The target was Regulator of G-protein signaling 3 from Clupeocephala.

Target sequence: MKNRLAFLRRRNESPGSTPSGKLDKTMKSVKPTPEEALKWGESLDKLLVHKYGLAAFRAFLRTEFSEENLEFWLACEDYKKIKSQSKMASKAKKIFAEYIAIQSCKEVNLDSYTREHTKENLQNITRSCFDLAQRRIYGLMEKDSYPRFLRSELYMDLVNQKKASTTSTASSS

Starting nanobody, numbered sequentially along its chain: QVQLQESGGGLVQAGGSLRLSCAVSGITVSNVLAYWYRQAPGKQRELVAIIRYFDKTGYADSAKGRFTISRDNTKNTVYLQMDNLKPEDTAVYYCNANLQNEEYWGQGTQVTVSS

Backbone model:
């Protein structure tokens, strides 16, 4: 992850909407219940569709230097929602350059067959151009990062939500 | 039966180099996800480097540019080349491998970097 410039481009590009985190912070994060967090353990799909679950998994992947896999998967989901053919073609080229091209700034972990297959798809861009690559990256997360996330302190704290910190706060006042 | 055995640790002065080895038996190293972790006294274990399928690598910020993870399929061994070592790199280094949702750990090798 030495490509800090590409990392900055991938982050929020809206200068006027930077969350300061001080008194200007107008929203509260809604913590999941233990029951909601338990459901994430049933499948990776259930983790990824939950707003807090997705954020937790992203944070976990950062600690393992593999956030690009999730970012690619999400970019492919957004790609499939594009209605304009010209915007789809433009986005496909950007996704390929950022995530698929060899030595790209956020190169995801693909075999050479899948990479070449995806490159060939760019000659006739369709909504399905990244489907194979997306399934491969999903499979890698499902068999590698996802099981470790379920064993992480981050996830276990959400599932077991002990009241030790709440009790400690109440008693110290 | 899968076993991981680290070696190559020791005492080295700052600026020096060490190469850690993780000899793997019971599975083929070319098909595993392999990791190097370290744990300094009084600190939590931290991931230092990872080598994934198709040899994609990743590094902690503290290791980038100084450490290189690799594997040698003919020796069934995973390596961590550590260059320009600093006193803050002093830790026990652990090899870790994942195959089919099973996680395997070595016993660790001590690295001590003197100032």
């Amino acid at each position: 992850m030495k490509n800090r410039l590409a990392f900055l481009r991938r982050r929020n590009e809206s200068p006027g909407s930077t969350p300061s985190g001080k008194l200007d912070k107008t929203m509260k994060s809604v913590k999941p219940t233990p029951e909601e967090a338990l459901k994430w353990g049933e499948s990776l799909d259930k983790l990824l569709v939950h707003k807090y679950g997705l954020a937790a998994f992203r944070a976990f992947l950062r600690t393992e230097f593999s956030e690009e896999n999730l970012e690619f998967w999400l970019a492919c989901e957004d790609y499939k929602k594009i209605k304009s053919q010209s915007k789809m073609a433009s986005k496909a080229k950007k996704i390929f350059a950022e995530y698929i091209a060899i030595q790209s700034c956020k190169e995801v972990n693909l075999d050479s067959y899948t990479r070449e297959h995806t490159k060939e798809n760019l000659q006739n861009i369709t909504r399905s151009c990244f489907d194979l690559a997306q399934r491969r990256i999903y499979g890698l997360m499902e068999k590698d990062s996802y099981p470790r996330f379920l064993r992480s302190e981050l996830y276990m704290d959400l599932v077991n939500q002990k009241k030790a910190s709440t009790t400690s706060t109440a008693s110290s006042s | 039966q899968v076993q991981l055995q680290e070696s190559g640790g020791g005492l080295v002065q700052a600026g020096g180099s060490l190469r850690l080895s993780c000899a793997v038996s019971g599975i083929t190293v070319s098909n595993v996800l392999a990791y190097w972790y370290r744990q300094a006294p009084g600190k939590q274990r931290e991931l230092v480097a990872i080598i994934r399928y198709f040899d994609k690598t990743g590094y902690a910020d503290s290791a980038k540019g100084r450490f290189t993870i690799s594997r040698d399929n003919t020796k069934n061994t995973v390596y961590l080349q550590m260059d320009n070592l600093k006193p803050e790199d002093t830790a026990v280094y652990y090899c870790n491998a994942n195959l089919q949702n099973e996680e395997y750990w070595g016993q660790g090798t001590q690295v001590t970097v003197s100032s």

All structures and effects on binding here are a prediction model's presumably reasonable guesses, and none was measured.

## Trial 1: Position 54

F54Y added a hydroxyl to Phe54 in the binder's CDR2, whose ring lay against the target loop formed by Asn109, Leu110 and Asp111. The variant ranked lower than the starting design, which remained the running best. It could not be placed reliably on the target, so no contacts explained the cost of so small a change.

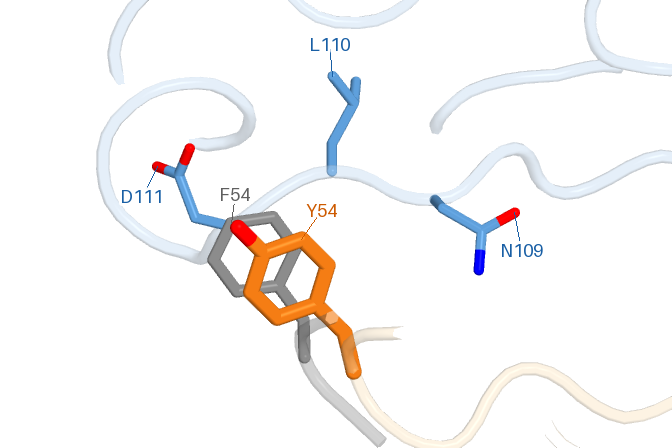
F54Y beside target Asn109, Leu110 and Asp111, with the old side chain in gray, the new one in orange and target residues in blue. Only one of the repeated predictions is pictured each time, with dashes for its possible hydrogen bonds; the text goes by what most predictions agree on, which may be fewer bonds.

## Trial 2: Positions 53, 54 and 101

Y53Q, F54R and N101V came together. Binder Tyr53 had rested against target Leu140 and Lys143 and hydrogen-bonded through its backbone to Asn109. Phe54 had covered the target's Asn109 loop, while Asn101 in CDR3 had grazed target Pro147 and Arg151.

The result was a poorer predicted binder, with an uncertain binding position. Removing two neighboring rings may have cost packing surface, but no single replacement could be blamed.

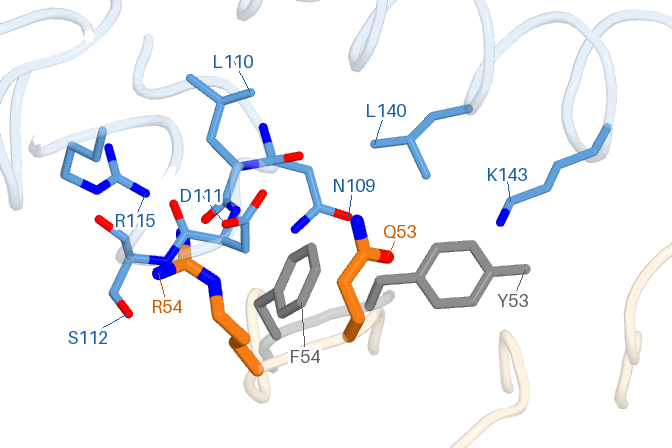
F54R and Y53Q overlaid on the earlier pose, near target Asn109, Asp111, Leu140 and Lys143.

## Trial 3: Positions 33, 56 and 59

This trial combined L33H, K56R and Y59G. Leu33 in CDR1 had contacted target Asp144, and binder Tyr59 had brushed target Phe65. Binder Lys56 had formed a salt bridge with target Glu68, hydrogen-bonded to the Glu107 backbone and lain along Glu107 and Asn109.

The design ranked far lower and had no dependable pose. Arginine kept the charge at position 56, so its different shape, the polar histidine or the flexible glycine might have been responsible.

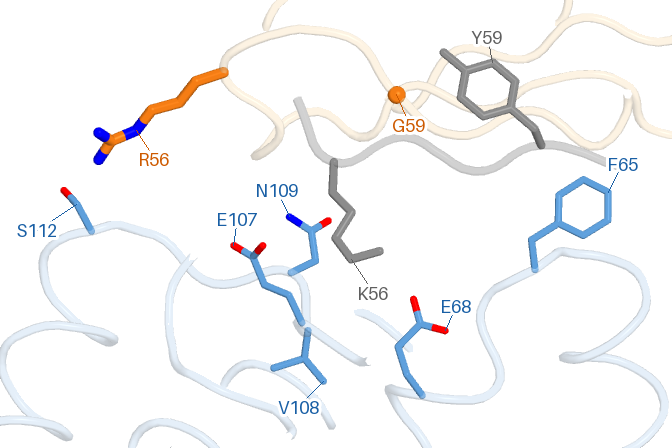
K56R and Y59G superimposed on the earlier pose, with target Phe65, Glu68, Glu107 and Asn109.

## Trial 4: Positions 35, 50 and 54

The replacements were Y35W, I50F and F54L. Tyr35 in CDR1 had hydrogen-bonded to target Asp144 and Arg148 while leaning on that arginine. Binder Ile50 had lightly touched target Glu64 and Phe65, and Phe54 had sat on the target's Asn109 loop.

This was a much poorer predicted binder, and its placement was unresolved. Tryptophan lacks tyrosine's hydroxyl, and two enlarged side chains could have crowded the interface, though these effects were not separated.

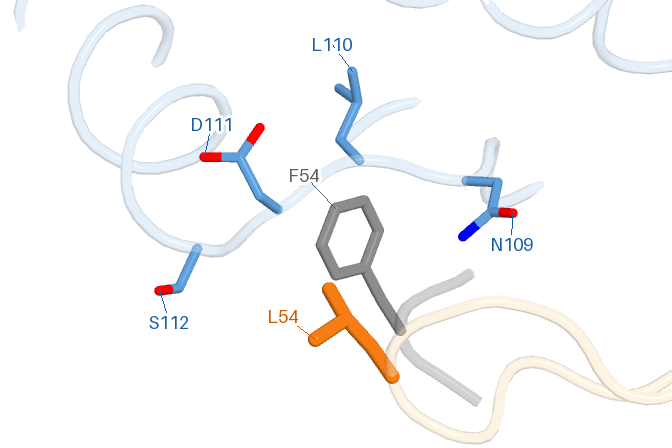
F54L laid onto the earlier pose, beside target Asn109, Leu110, Asp111 and Ser112.

## Trial 5: Position 52

R52K replaced a CDR2 arginine that had hydrogen-bonded to the backbone of target Phe65 and contacted Ser66 and Asn109. The lysine variant ranked lower. No trustworthy pose emerged, but since the charge was conserved, the broad guanidinium group and its several hydrogen-bond donors probably mattered.

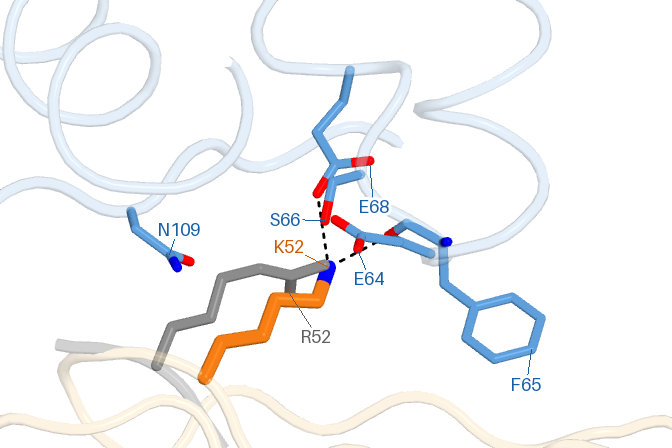
R52K among target Glu64, Phe65, Ser66, Glu68 and Asn109.

## Trial 6: Position 103

Glu103 in CDR3 had formed a salt bridge with target Arg151, and E103A cut its side chain back to a methyl group. That made a poorer predicted binder. The new complex was too uncertain to inspect, but loss of the charge pair was the simplest explanation.

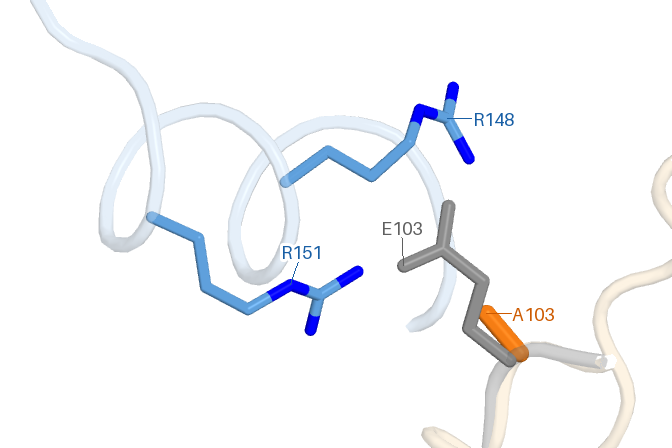
E103A overlaid on the earlier pose, facing target Arg148 and Arg151.

## Trial 7: Positions 52, 54 and 59

R52K, F54W and Y59H all fell in CDR2. Arg52 had bonded to the target's Phe65 backbone, Phe54 had lain over its Asn109 loop, and Tyr59 had just reached its Phe65.

The combination ranked lower, leaving the starting design as the running best. It had no reliable pose. R52K had already been unfavorable alone and could have accounted for the drop, so little was learned about the other two.

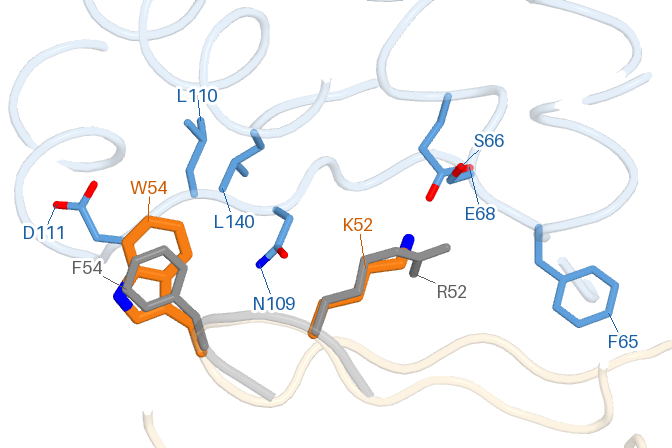
R52K and F54W set onto the earlier pose, near target Phe65, Glu68, Asn109 and Asp111.

## Trial 8: Position 98

N98D put a negative charge on CDR3 residue Asn98, which had made only glancing contact with target Asp144, Arg148 and Arg151. The variant ranked higher and became the running best.

The pose shifted, and Asp98 settled against target Arg148, forming salt bridges with both it and Arg151. Aspartate is nearly the same size as asparagine, so the gain probably came from matching the charge of these arginines, which lie about a helical turn apart.

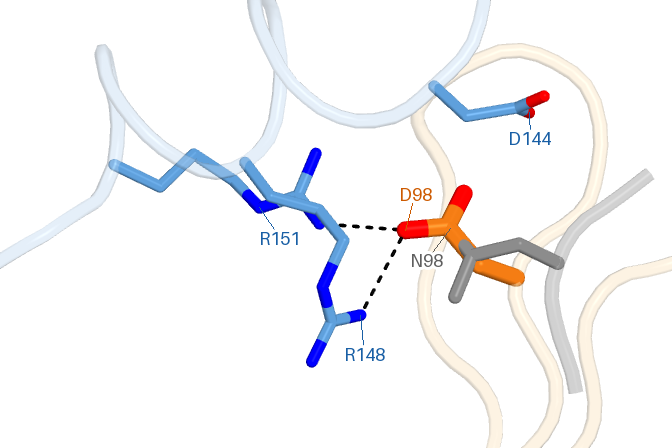
N98D with target Asp144, Arg148 and Arg151.

## Trial 9: Position 54

F54Y was now made in the design carrying Asp98, where Phe54 contacted target Leu110 and Asp111. It ranked about the same as the running best and was not kept. Tyr54 retained those contacts and also reached target Asn109, with no evident benefit. The contrast with trial 1 suggested that the hydroxyl's effect depended on the rest of the binder.

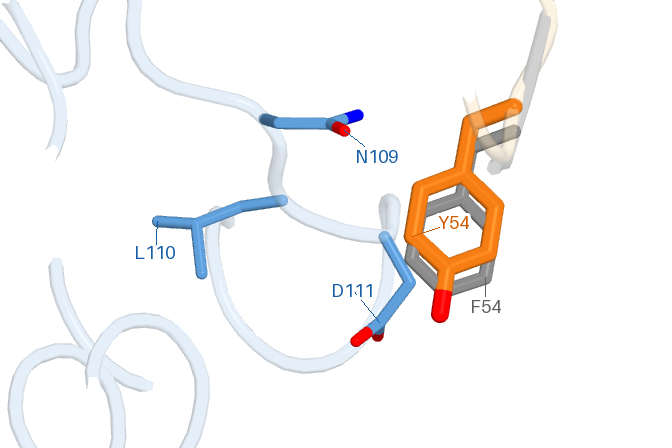
F54Y against target Asn109, Leu110 and Asp111.

## Trial 10: Positions 35, 54 and 59

Y35W, F54T and Y59H were applied together. In the running best, Tyr35 lay against target Arg148 and hydrogen-bonded to it, Phe54 covered target Leu110 and Asp111, and Tyr59 skimmed target Phe65.

A far poorer predicted binder resulted, with no convincing placement. Both designs containing Trp35 had now fallen steeply, which cast suspicion on it, although both had also lost the ring at position 54.

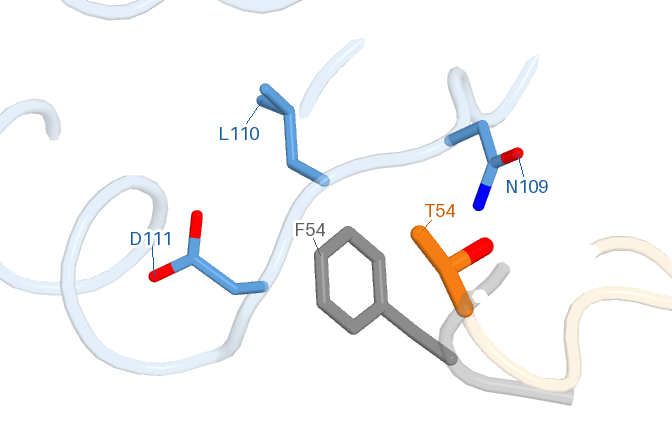
F54T superimposed on the earlier pose, by target Asn109, Leu110 and Asp111.

## Trial 11: Position 101

N101P introduced proline into CDR3, where Asn101 had been in marginal contact with target Pro147 and Arg151. The design ranked lower.

Pro101 made no consistent target contact, and the binder moved. Its Gln100 met target Pro147, while its Arg52 gained a hydrogen bond to the target's Glu64 backbone but lost the salt bridge it had been making with Glu68. Proline's restricted backbone may have reshaped the loop, with effects reaching CDR2.

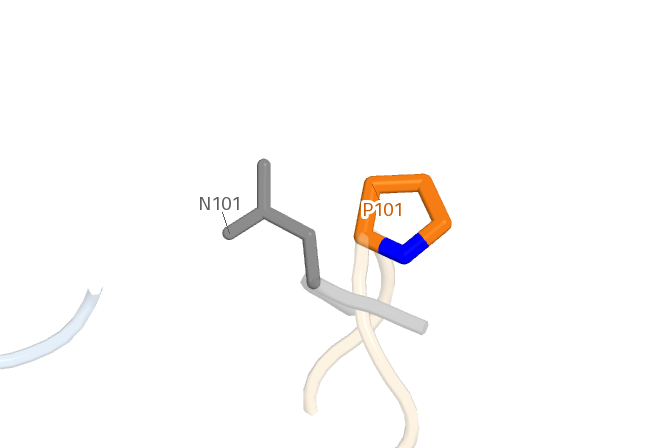
N101P with the old binder laid onto the new pose, and no target residue near enough to draw.

## Trial 12: Positions 53, 54 and 59

Y53F, F54L and Y59F altered the aromatic residues of CDR2. Tyr53 had lain against target Leu140, Lys143 and Asp144, hydrogen-bonding to the latter two and, through its backbone, to Asn109. Phe54 had contacted target Leu110 and Asp111, and Tyr59 had grazed target Phe65.

The variant ranked far lower. Phe53 kept only the backbone bond and the Leu140 contact, Leu54 reached only Asp111, and Phe59 remained peripheral. Binder Arg52 also lost its bridge to target Glu68. Lost polar bonds at 53 and thinner packing at 54 could both have contributed.

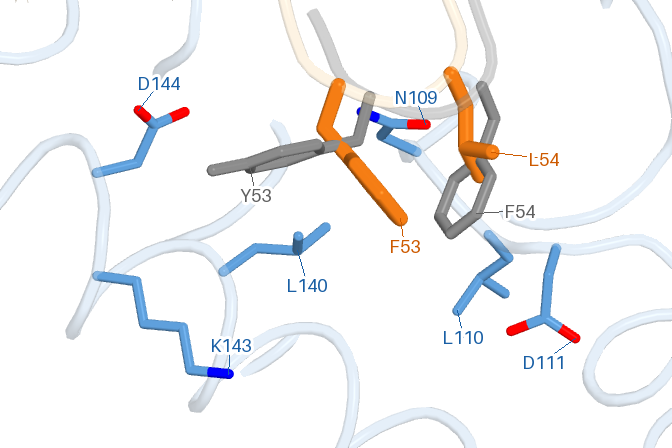
Y53F and F54L with target Asn109, Leu110, Asp111, Leu140, Lys143 and Asp144.

## Trial 13: Positions 52, 54 and 56

R52H, F54V and K56W came next. Binder Arg52 and Lys56 had both paired with target Glu68, and had hydrogen-bonded to the target backbone at Phe65 and Glu107, respectively. Phe54 had rested on target Leu110 and Asp111.

This design was a much poorer predicted binder and could not be positioned with confidence. Depriving Glu68 of both positive partners was a plausible cause, though the changes in shape could also have mattered.

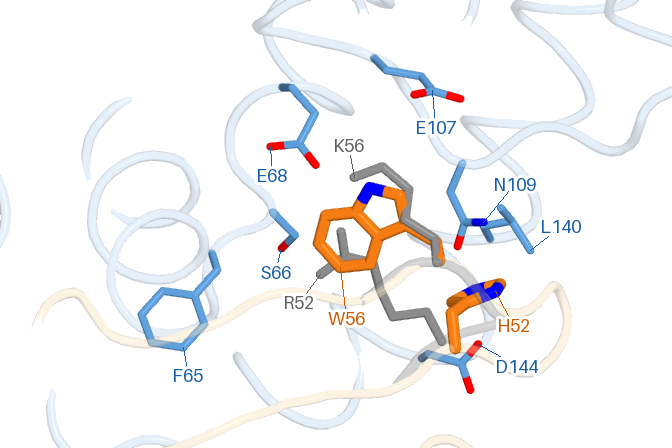
K56W and R52H overlaid on the earlier pose, near target Phe65, Glu68, Glu107 and Asn109.

## Trial 14: Position 33

L33Y placed an aromatic ring in CDR1 where Leu33 had sat against target Asp144. The variant ranked far below the running best. Tyr33 still touched Asp144, but the salt bridge between binder Arg52 and target Glu68 disappeared. The larger side chain may have disturbed the seating of neighboring CDR2.

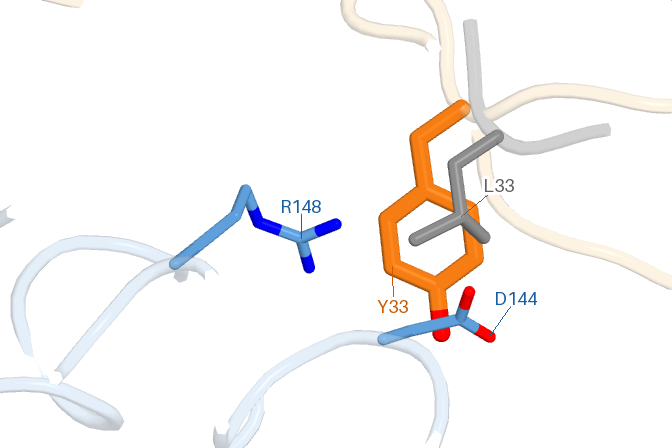
L33Y beside target Asp144 and Arg148.

## Trial 15: Position 53

Y53H exchanged the CDR2 tyrosine that had contacted target Leu140, hydrogen-bonded to Lys143 and Asp144, and held Asn109 through its backbone. The result was a better predicted binder and the new running best, carrying His53 alongside Asp98.

In a shifted pose, His53 preserved the Leu140 contact and the bonds to Asn109 and Asp144, but no longer engaged Lys143. Binder Ile50 came to rest against target Phe65. A smaller ring still able to bond to Asp144 may have allowed a closer fit.

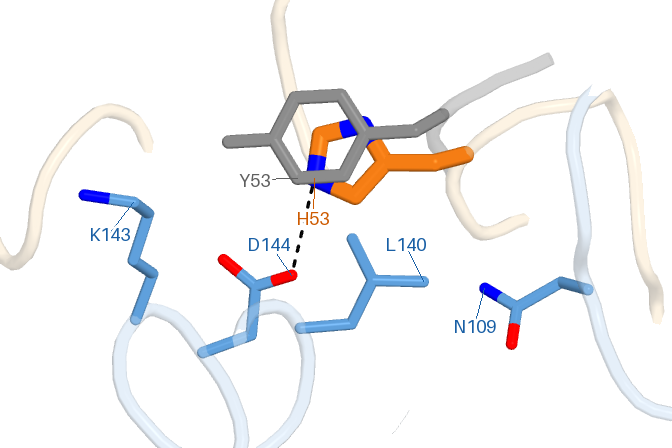
Y53H among target Asn109, Leu140, Lys143 and Asp144.

## Trial 16: Positions 32, 33 and 54

V32A, L33V and F54Y were combined. Binder Val32 had made no persistent target contact, Leu33 had touched target Asp144, and Phe54 had spanned target Asn109, Leu110 and Asp111. The design ranked higher, and all three replacements entered the running best.

Ala32 remained away from the target, and Val33 and Tyr54 kept their predecessors' partners. As the pose shifted, binder Asn96 gained a hydrogen bond to target Arg148, while Glu103 lost its packing against target Arg151 but kept the salt bridge. A slimmer CDR1 might have permitted this adjustment, but no replacement could be credited individually.

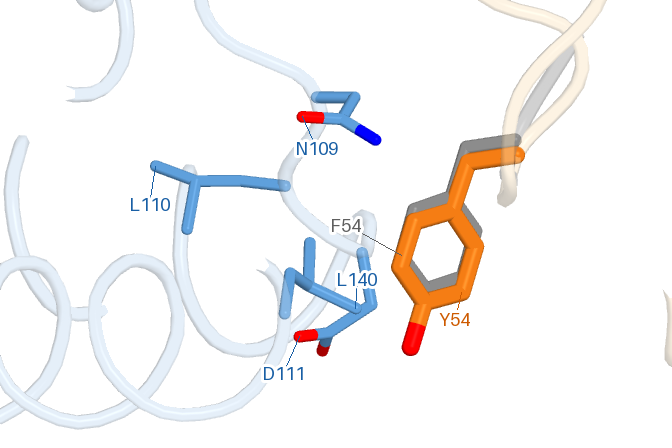
F54Y with target Asn109, Leu110, Asp111 and Leu140.

## What the predictions favored

The overall best design carried V32A, L33V, Y53H, F54Y and N98D. It ranked far higher than the start, and its interface was predicted with confidence.

Final sequence: QVQLQESGGGLVQAGGSLRLSCAVSGITVSNAVAYWYRQAPGKQRELVAIIRHYDKTGYADSAKGRFTISRDNTKNTVYLQMDNLKPEDTAVYYCNADLQNEEYWGQGTQVTVSS

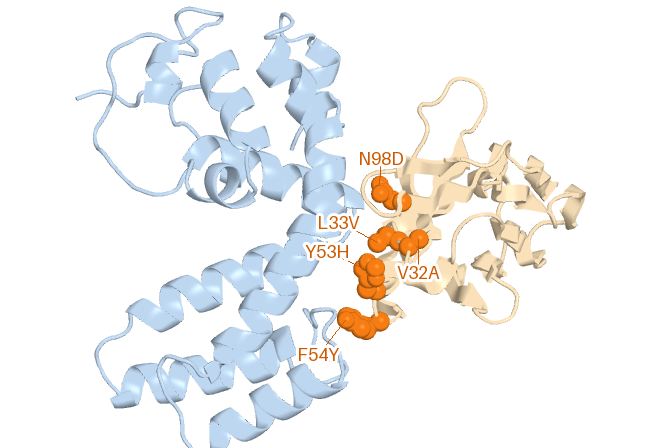
The whole final complex, with the target in pale blue, the binder in pale orange and side chains that differ from the start as orange spheres.

Opposite the target's Arg148 and Arg151, the predictions favored acidic side chains at binder positions 98 and 103, each of which finally bridged to both arginines. Around them, binder Tyr35, framework Tyr37 and Asn96 hydrogen-bonded to Arg148, and Asn101 to Arg151. Opposite target Glu68 they favored positive charge, with arginine preferred at 52 and lysine retained at 56. Binder Leu47 and Ile50 provided hydrophobic cover for target Phe65.

Near target Leu140 and Asp144, the favored residues were a compact, hydrogen-bonding ring at 53 and a modest aliphatic side chain at 33. Either phenylalanine or tyrosine at 54 could cover the target's Asn109 loop once Asp98 was present.

The predictions argued against a bulky ring at 33, lysine at 52, proline at 101 and removal of the acid at 103. Tryptophan at 35 and nonaromatic residues at 54 also looked unfavorable, though that evidence came only from combined replacements.